Fitting a nanobody to an acidic face of a PH domain

This site on a PH domain-containing protein from Sodaliphilus pleomorphus mixes aromatic and aliphatic side chains with carboxylates and exposed backbone. A binder has to cover the greasy parts without stranding the polar groups away from water or a partner.

The target sequence: MAYEFTASRVSGDGNAVFPDKLIITDEFVIYRKSRVIGYKETKIRLSSVGSVSVRQHLLFADIIIESKGGNVIVARGFSRGEAREIADLLEE

The starting nanobody: DVQLVESGGGLVQAGGSLRLSCAASGFTFSSYPMYWGRQAPGKGREWVSGILPTSGITAYASSVKGRFTISRDNAKNTLYLQMNNLKPEDTALYYCAKRLKKGRSVTPSPEDAYWGQGTQVTVSS

Co-folded model of the target and the binder:
């Protein structure tokens, strides 16, 4: 099973029609960033997640996920509620 | 006391539909991820679907994706499962469940969930 969160805004370097996605499974967190052609994925094992931070803005929030190995996901354009739920799913 | 009371099960022909309900009480329903699980005769329990409390984002087992739809009504403290295009392999006792314990997982271990009594779904061929 997996939860799939869709960003509420388009990233500046992606296709304006295709939103970014954050996918959480029982094994991985996967950040799919939309591009003009295709997409780029960053994948971190849940067991390798080191920290999760939420940065709130006026209209939306960012989630910063750092792996123990130094990989970082910066997932932008989520609602405050979605960001809290994402952080809750990734806490130990 | 936490209570989860499932209803809406029954006998249906393959290809048919059923809608399950789960009435929840004894906790702040709107604050918790909620789940449907099932147990077929002679098999272990398996997770079917889950739904997050704030965003309403859903997850499905691959065997039911595209056929089943989980939903919740936080004002009525009720969880739902719309089951379409039912197959004989969907025959099981269906349970509503509440997560007891946080962890890095989409679904809890069965021991870390509170389970309702269940409602029987039987799909004939």
């Amino acid at each position: 099973m997996a939860y799939e969160f869709t960003a509420s805004r388009v990233s500046g370097d992606g296709n304006a029609v295709f939103p970014d996605k954050l996918i959480i499974t029982d094994e991985f967190v996967i950040y799919r960033k939309s591009r003009v052609i295709g997409y780029k994925e960053t994948k971190i094992r849940l067991s390798s997640v080191g920290s999760v931070s939420v940065r709130q803005h006026l209209l939306f929030a960012d989630i910063i996920i750092e792996s123990k190995g130094g990989n970082v996901i910066v997932a932008r354009g989520f609602s405050r509620g979605e960001a809290r739920e994402i952080a809750d799913l990734l806490e130990e | 006391d936490v209570q989860l009371v499932e209803s809406g099960g029954g006998l249906v022909q393959a290809g048919g539909s059923l809608r399950l309900s789960c009435a929840a009480s004894g906790f702040t329903f709107s604050s918790y991820p909620m789940y449907w699980g099932r147990q077929a005769p002679g098999k272990g329990r398996e997770w079917v679907s889950g739904i997050l409390p704030t965003s309403g984002i859903t997850a499905y087992a691959s065997s039911v994706k595209g056929r089943f739809t989980i939903s919740r009504d936080n004002a009525k403290n009720t969880l739902y499962l719309q089951m379409n295009n039912l197959k004989p392999e969907d025959t099981a006792l269906y349970y509503c469940a509440k997560r007891l314990k946080k962890g890095r997982s989409v679904t809890p271990s069965p021991e870390d969930a509170y389970w309702g009594q269940g409602t029987q779904v039987t799909v004939s061929s």

Numbering is sequential along each chain, with no antibody scheme. Nothing here is measured; structures and binding effects alike are computed predictions. At the start, the binder's CDR2 lies across target Tyr3, Phe5 and the helix bearing Glu85, while CDR3 reaches target Asp26 and the C-terminus. Each step alters the baseline, the best design so far, and replacements are always in the binder.

The first step puts glycine in place of Lys101, a CDR3 residue with no lasting target contact. Set against the baseline, the variant's predicted binding is about the same, and lysine stays. Glycine finds no partner either, so this side chain probably contributes little.

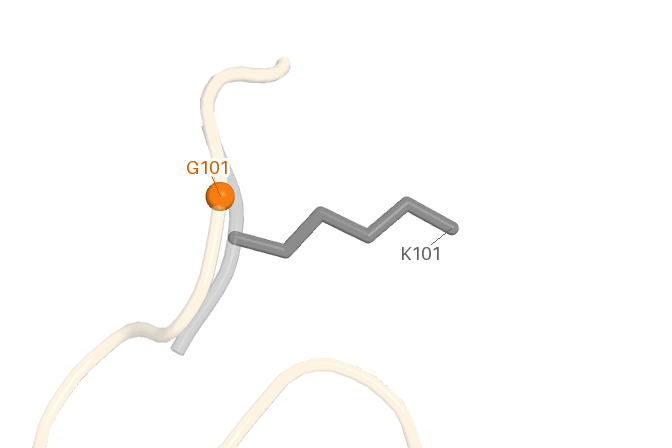
Glycine in place of Lys101, old side chain gray and new orange, with no target residue (blue in other close-ups) near enough to draw. These views use one predicted model apiece and draw its polar contacts as dashes; a bond that most other predictions lack is treated as absent in the text.

Next come valine in place of Lys102, which pairs with target Glu91, and isoleucine in place of Val106, which sits among target Met1, Tyr3, Ile24, Thr25 and Asp26. Introducing them leaves predicted affinity essentially unchanged, and neither is kept. The salt bridge goes, but Ile106 adds target Ala2 and binder Ser105 hydrogen-bonds to Asp26, perhaps in compensation.

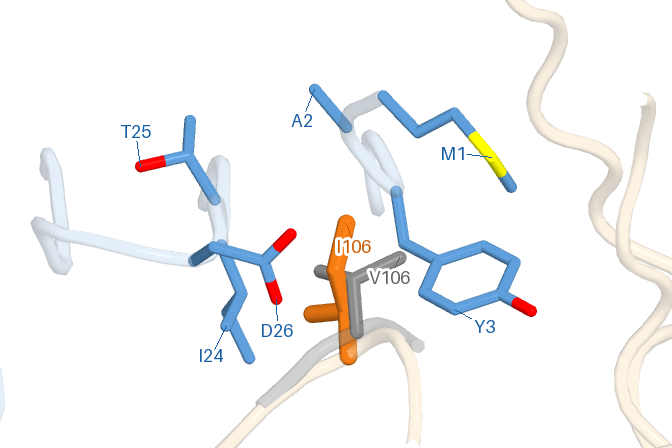
Isoleucine in place of Val106, beside target Met1, Tyr3 and Asp26.

Isoleucine now goes in place of Leu52, which rests on target Tyr3, Phe5, Glu85 and Leu89, and glutamine in place of Ser105, which grazes target Asp26 and Leu89. This variant is predicted to bind far more loosely and is dropped. No reliable pose emerges. A β-branched residue may fit the leucine's hydrophobic patch badly, but either replacement could be responsible.

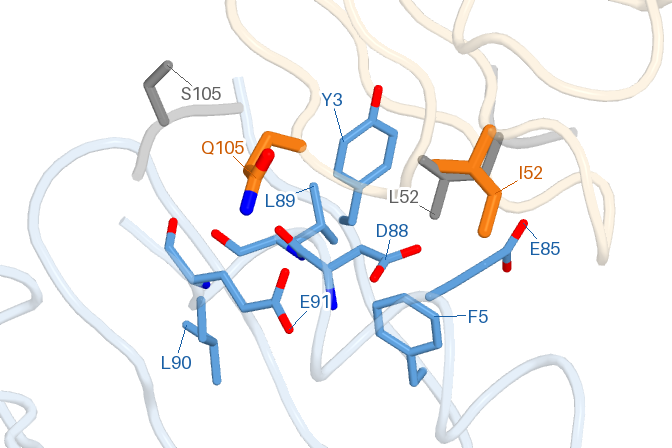
Isoleucine in place of Leu52 and glutamine in place of Ser105, laid onto the earlier pose near target Tyr3, Phe5, Glu85 and Leu89.

The following step tries valine in place of Ile57, which lies along the target strand at Tyr3, Glu4 and Phe5. Against the baseline, its computed binding is superior, and valine is carried forward. It releases Glu4 but holds both rings, while binder Thr54 gains a hydrogen bond to target Glu85. The smaller side chain may let CDR2 settle better.

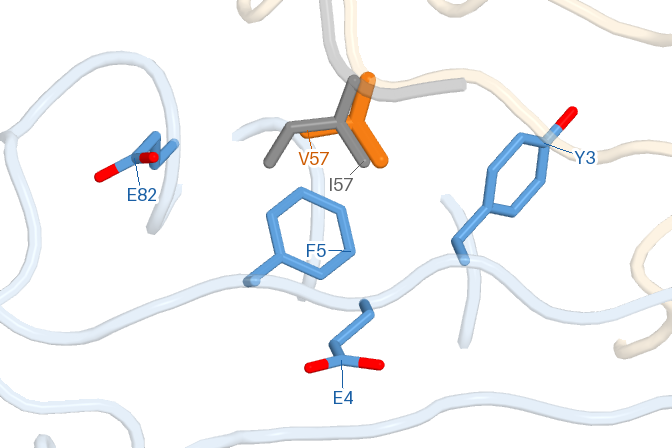
Valine in place of Ile57, beside target Tyr3, Glu4 and Phe5.

Then we have tryptophan in place of Leu52, on the patch around target Tyr3 and Phe5, and glutamate in place of Thr107, which now rests only on target Met1. Together they sharply decrease predicted affinity and are discarded. The complex cannot be modelled with confidence. The indole could crowd the patch, or the carboxylate could repel nearby target Asp26.

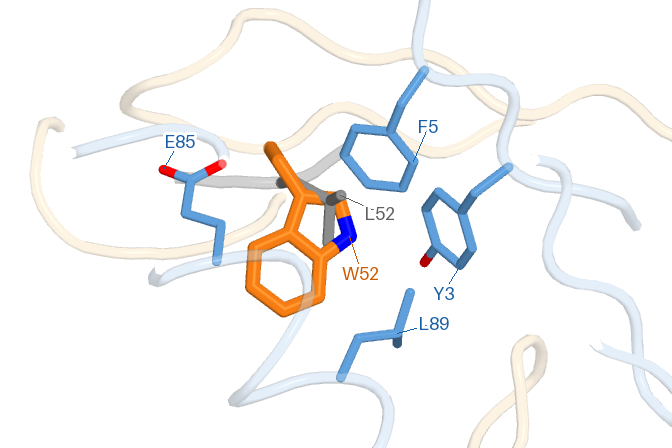
Tryptophan in place of Leu52, with target Tyr3, Phe5, Glu85 and Leu89.

Isoleucine returns in place of Val57, over target Tyr3 and Phe5, along with tyrosine in place of Val106, which makes a backbone hydrogen bond to target Asp26. Predicted binding is much looser, so both valines stay. Ile57 regains target Glu4. Tyr106 bonds to the backbone of target Ile24 and Thr25 and reaches Leu89, but leaves Met1 and Asp26. Binder Thr54 and Lys102 each lose a polar contact. Undoing the earlier gain probably costs something, and the ring may be too large for the valine's niche.

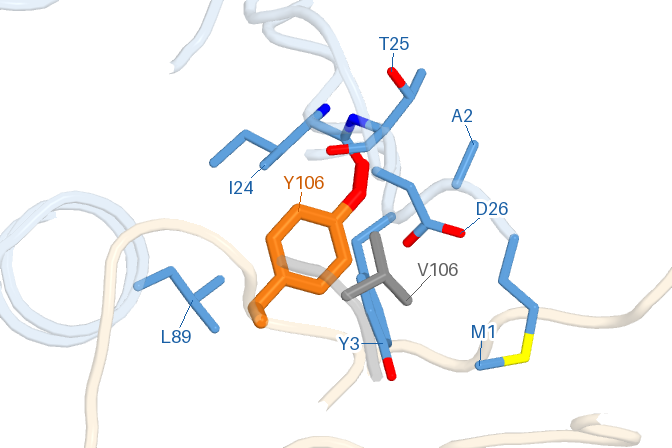
Tyrosine in place of Val106, among target Tyr3, Ile24, Thr25, Asp26 and Leu89.

In CDR1, tryptophan goes in place of Pro33, which has no steady partner, while CDR2 takes alanine in place of Thr58, which skims target Ala2 and Tyr3. Compared with the baseline, predicted binding is superior, and both are adopted. Trp33 lies against target Asp88 and Leu89, binder Leu52 cedes Leu89, and binder Lys102 shifts from target Glu91 to Asp88. Ala58 remains peripheral. Added coverage of the helix is a plausible reason, though neither replacement is tested alone.

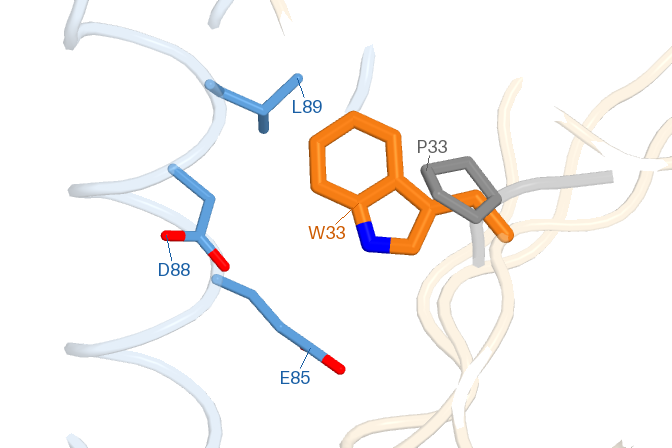
Tryptophan in place of Pro33, beside target Glu85, Asp88 and Leu89.

The next pair is tryptophan in place of Ala59, which meets target Met1, Ala2 and Tyr3, and isoleucine in place of Val106, between the target's N-terminus and Asp26. Introducing them greatly lowers computed affinity, and the baseline stands. Trp59 loses Ala2, which Ile106 picks up, and binder Arg104 lets go of target Val49. Since Ile106 was tolerated in an earlier pair, bulk at position 59 is the likelier problem.

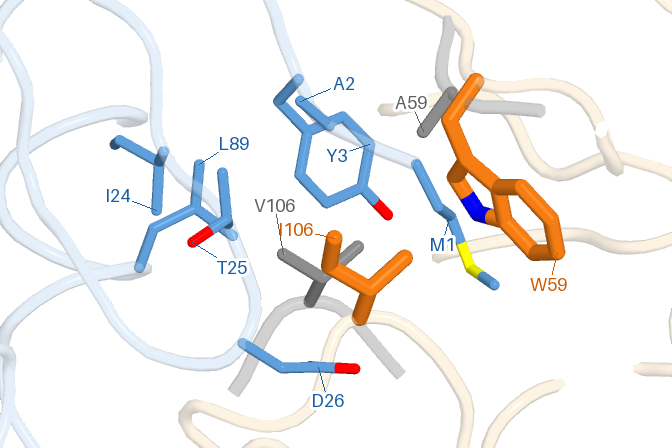
Tryptophan in place of Ala59 and isoleucine in place of Val106, around target Met1, Ala2, Tyr3 and Asp26.

At the CDR2 tip come isoleucine in place of Thr54 and threonine in place of Ser55. Both old residues hydrogen-bond to target Glu85 through backbone and side chain, and Thr54 touches target Gly81. The variant is predicted to bind much like the baseline and is not kept. Ile54 trades the hydroxyl's bond for packing against target Arg84 and Glu85, while Thr55 keeps the serine's bonds and adds target Glu82. The exchange seems roughly even.

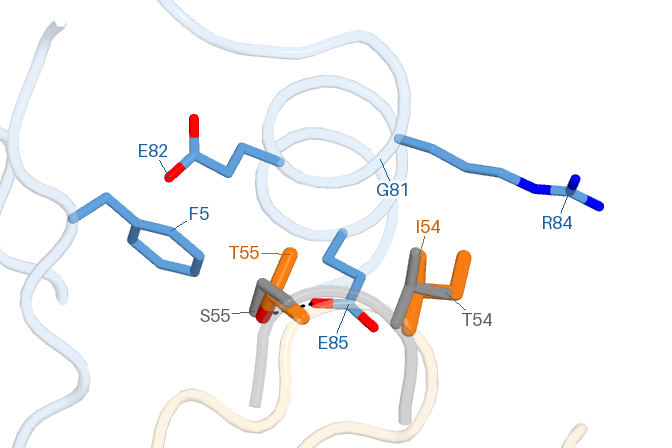
Isoleucine in place of Thr54 and threonine in place of Ser55, near target Gly81, Glu82, Arg84 and Glu85.

Aspartate in place of Ala59, against the target's first three residues, is now combined with alanine in place of Thr107, against target Met1. Set beside the baseline, the variant has far inferior predicted binding and is rejected. It has no dependable pose to inspect. Burying a charge against an acidic target could be costly, as could trimming the threonine.

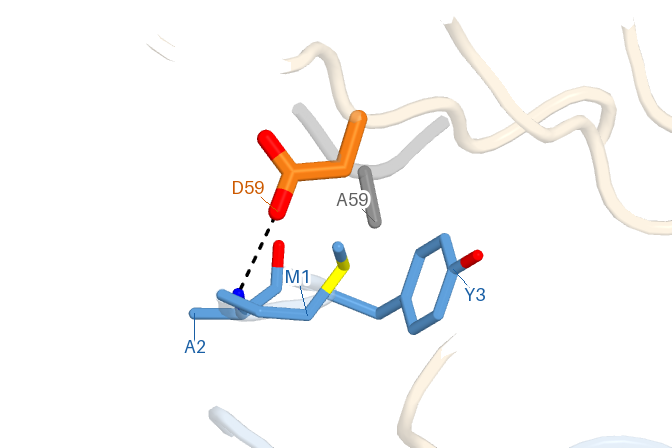
Aspartate in place of Ala59, with target Met1, Ala2 and Tyr3.

A single replacement follows, histidine in place of Val106, which contacts target Met1, Tyr3, Thr25 and Asp26. It decreases predicted affinity, so valine remains. Histidine leaves Thr25 and Asp26 and bonds to the backbone of target Leu89, while binder Trp33 and Lys102 lose target Asp88. Like tyrosine, this ring seems unable to sit where a compact aliphatic group does.

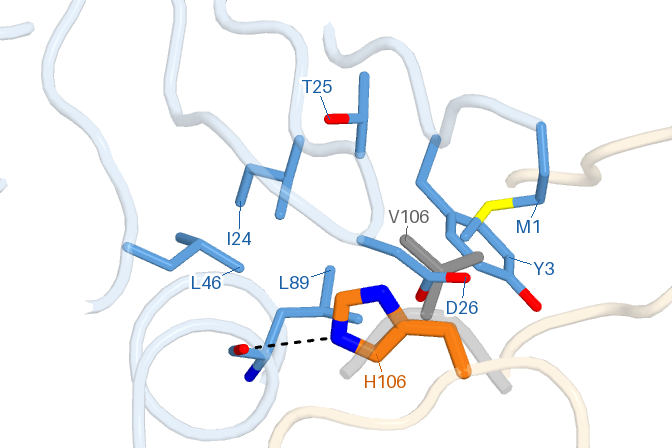
Histidine in place of Val106, among target Met1, Tyr3, Asp26 and Leu89.

One residue along, isoleucine goes in place of Thr107, which leans on target Met1. The modelled binding is looser, and threonine is retained. Isoleucine still touches Met1, but binder Arg104 loses its hydrogen bond to the backbone of target Val49. The local contacts do not explain the loss; a shift in CDR3 might.

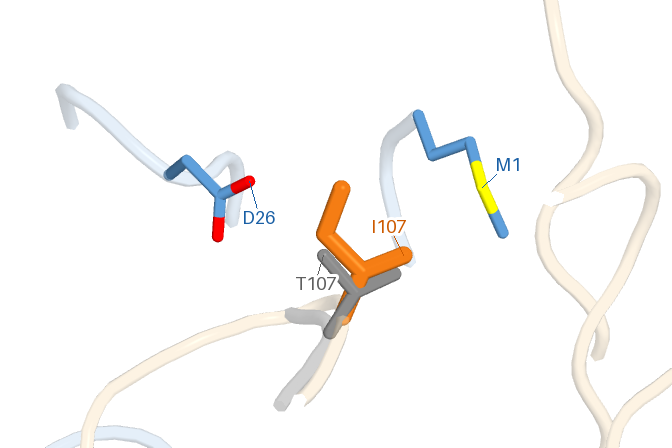
Isoleucine in place of Thr107, near target Met1 and Asp26.

Back in CDR2, we have tyrosine in place of Pro53, which only brushes target Glu85, and isoleucine in place of Thr54, which bonds to that glutamate and touches target Gly81. Against the baseline, predicted binding is superior, and both are carried forward. Tyr53 and Ile54 each make a backbone hydrogen bond to Glu85. Binder Trp33 now bonds to it and lies against it, and binder Leu52 recovers target Leu89. Proline has no amide hydrogen, so removing it plausibly supplies a missing donor, although the two replacements are not separated.

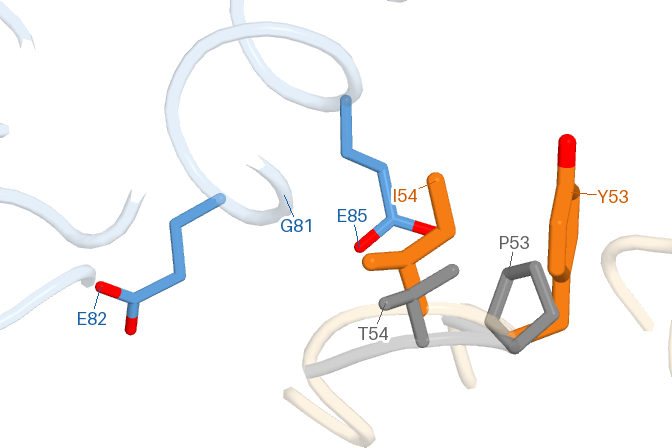
Tyrosine in place of Pro53 and isoleucine in place of Thr54, beside target Gly81, Glu82 and Glu85.

Next are tyrosine in place of Ile51, in glancing contact with target Tyr3, and threonine in place of Ser55, a donor to target Glu85. They leave expected affinity about where it was, and neither is adopted. Tyr51 stays marginal, Thr55 adds target Glu82, and binder Ile54 reaches target Arg84. Binder Tyr35 and Val106 lose hydrogen bonds to Tyr3, possibly cancelling those gains.

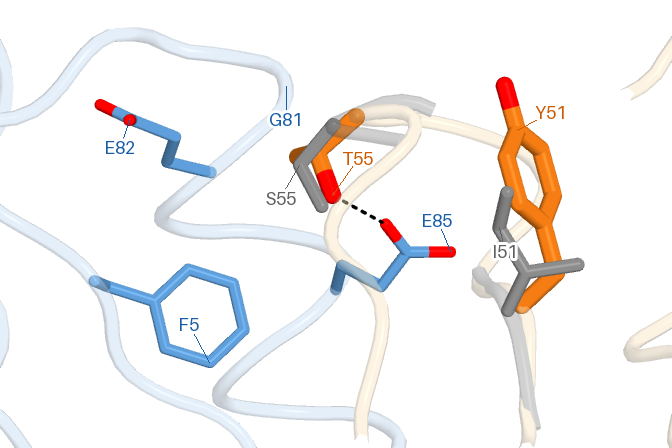
Tyrosine in place of Ile51 and threonine in place of Ser55, with target Phe5, Glu82 and Glu85.

Threonine in place of Ser55, at target Glu85, is then paired with isoleucine in place of Thr107, at target Met1. This variant is predicted to bind more loosely and is set aside. Thr55 adds target Phe5 and Glu82, and Ile107 adds target Asp26, but the same bonds to target Tyr3 disappear. Isoleucine's earlier cost on its own makes it the main suspect.

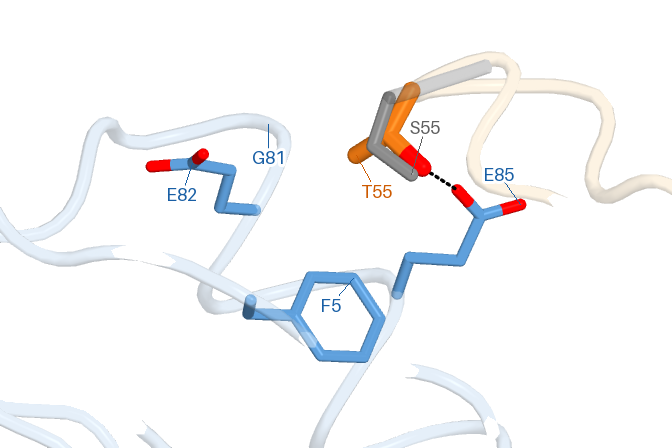
Threonine in place of Ser55, near target Phe5, Gly81, Glu82 and Glu85.

Another step joins threonine in place of Ser55, the donor to target Glu85, with alanine in place of Pro108, which has no persistent target contact. Computed binding is inferior to the baseline's, and neither is kept. Thr55 again meets target Glu82, the bonds to target Tyr3 again go, and binder Thr107 gains bonds to target Asp26. Ala108 finds no partner. The contacts offer no clear explanation, but proline's stiffness may help shape CDR3.

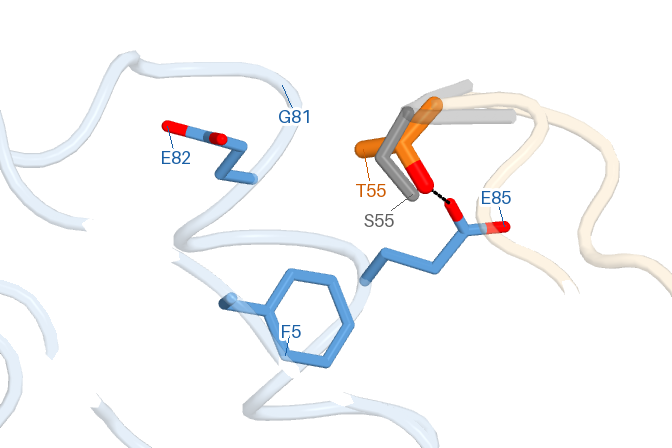
Threonine in place of Ser55, beside target Glu82 and Glu85.

Now glycine goes in place of Tyr53, whose backbone bonds to target Glu85, and proline in place of Val57, on target Tyr3 and Phe5. Introducing them causes a large drop in predicted affinity, and the baseline holds. Both positions keep their contacts, although binder Tyr35 and Val106 lose their bonds to Tyr3. That loss was tolerated before, so the cause may be in the CDR2 backbone, loosened by glycine or constrained by proline.

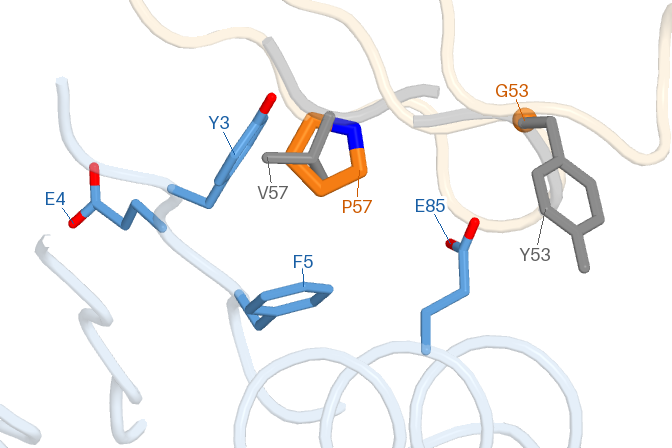
Glycine in place of Tyr53 and proline in place of Val57, with target Tyr3, Glu4, Phe5 and Glu85.

Isoleucine in place of Leu100, which has no stable hold on the target, comes with threonine in place of Ser55, at target Glu85. The variant is expected to bind about as tightly as the baseline, which stays. Ile100 remains unengaged and Thr55 adds target Phe5 and Glu82, while binder Trp33, Tyr35 and Lys102 each give up a contact. Gains and losses apparently balance.

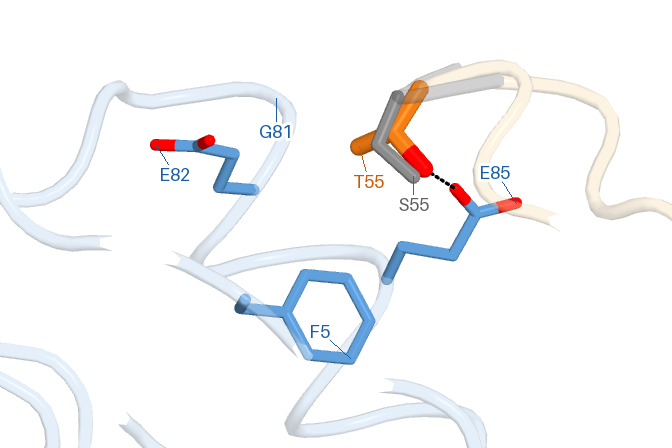
Threonine in place of Ser55, with target Phe5, Glu82 and Glu85.

Isoleucine in place of Thr107, still on target Met1, is then tried alone in the present baseline. Its predicted binding is inferior, and threonine stays. The Met1 contact persists, so the contacts give no reason, but the repeated result suggests that a small polar residue suits this spot near target Asp26.

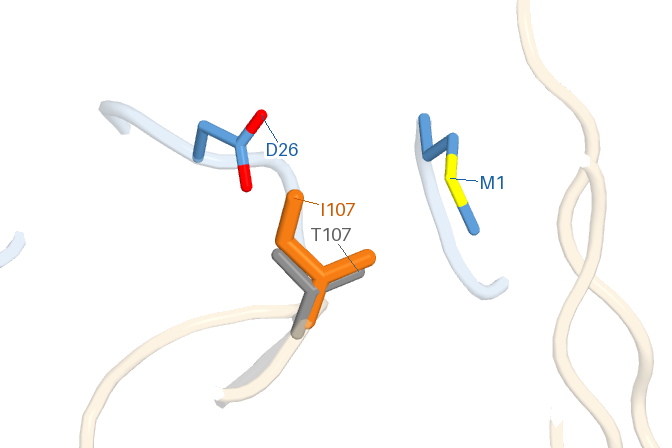
Isoleucine in place of Thr107, beside target Met1 and Asp26.

The best design overall carries Trp33, Tyr53, Ile54, Val57 and Ala58. It is predicted to bind far better than the starting nanobody, with a confidently modelled interface.

Its sequence: DVQLVESGGGLVQAGGSLRLSCAASGFTFSSYWMYWGRQAPGKGREWVSGILYISGVAAYASSVKGRFTISRDNAKNTLYLQMNNLKPEDTALYYCAKRLKKGRSVTPSPEDAYWGQGTQVTVSS

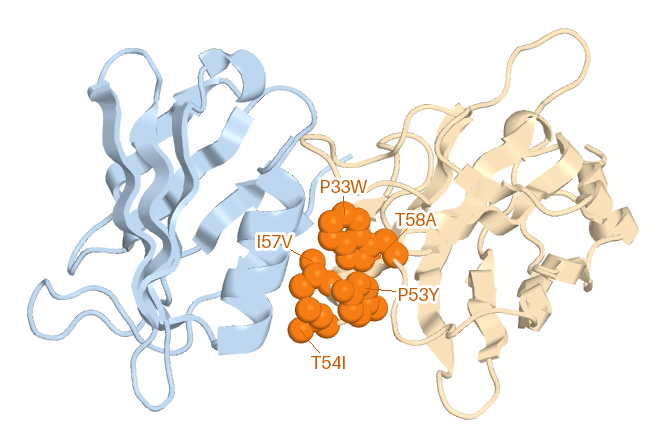
The final complex, target pale blue and binder pale orange, with side chains that differ from the start as orange spheres.

The predictions favor a binder that surrounds target Glu85 with hydrogen-bond donors: backbone amides at binder positions 53 to 55, a serine or threonine hydroxyl at 55, and the Trp33 indole, which also covers target Asp88 and Leu89. Over the target's N-terminal stretch, including Tyr3 and Phe5, they favor modest aliphatic side chains, with leucine at binder position 52, valine at 57 and alanine at 59, while binder Tyr35 hydrogen-bonds to Tyr3.

In CDR3 they favor valine, or perhaps isoleucine, at 106, threonine at 107 and probably proline at 108. Binder Lys102 pairs with target Asp88, and binder Arg104, never varied, bonds to the backbone of target Leu46, Val49 and Leu90 and pairs with Glu92. The predictions argue against histidine at binder position 106 and isoleucine at 107. On the weaker evidence of paired replacements, they also discourage tyrosine at 106, reshaping Leu52, bulk or negative charge at 59, and glycine at 53 combined with proline at 57.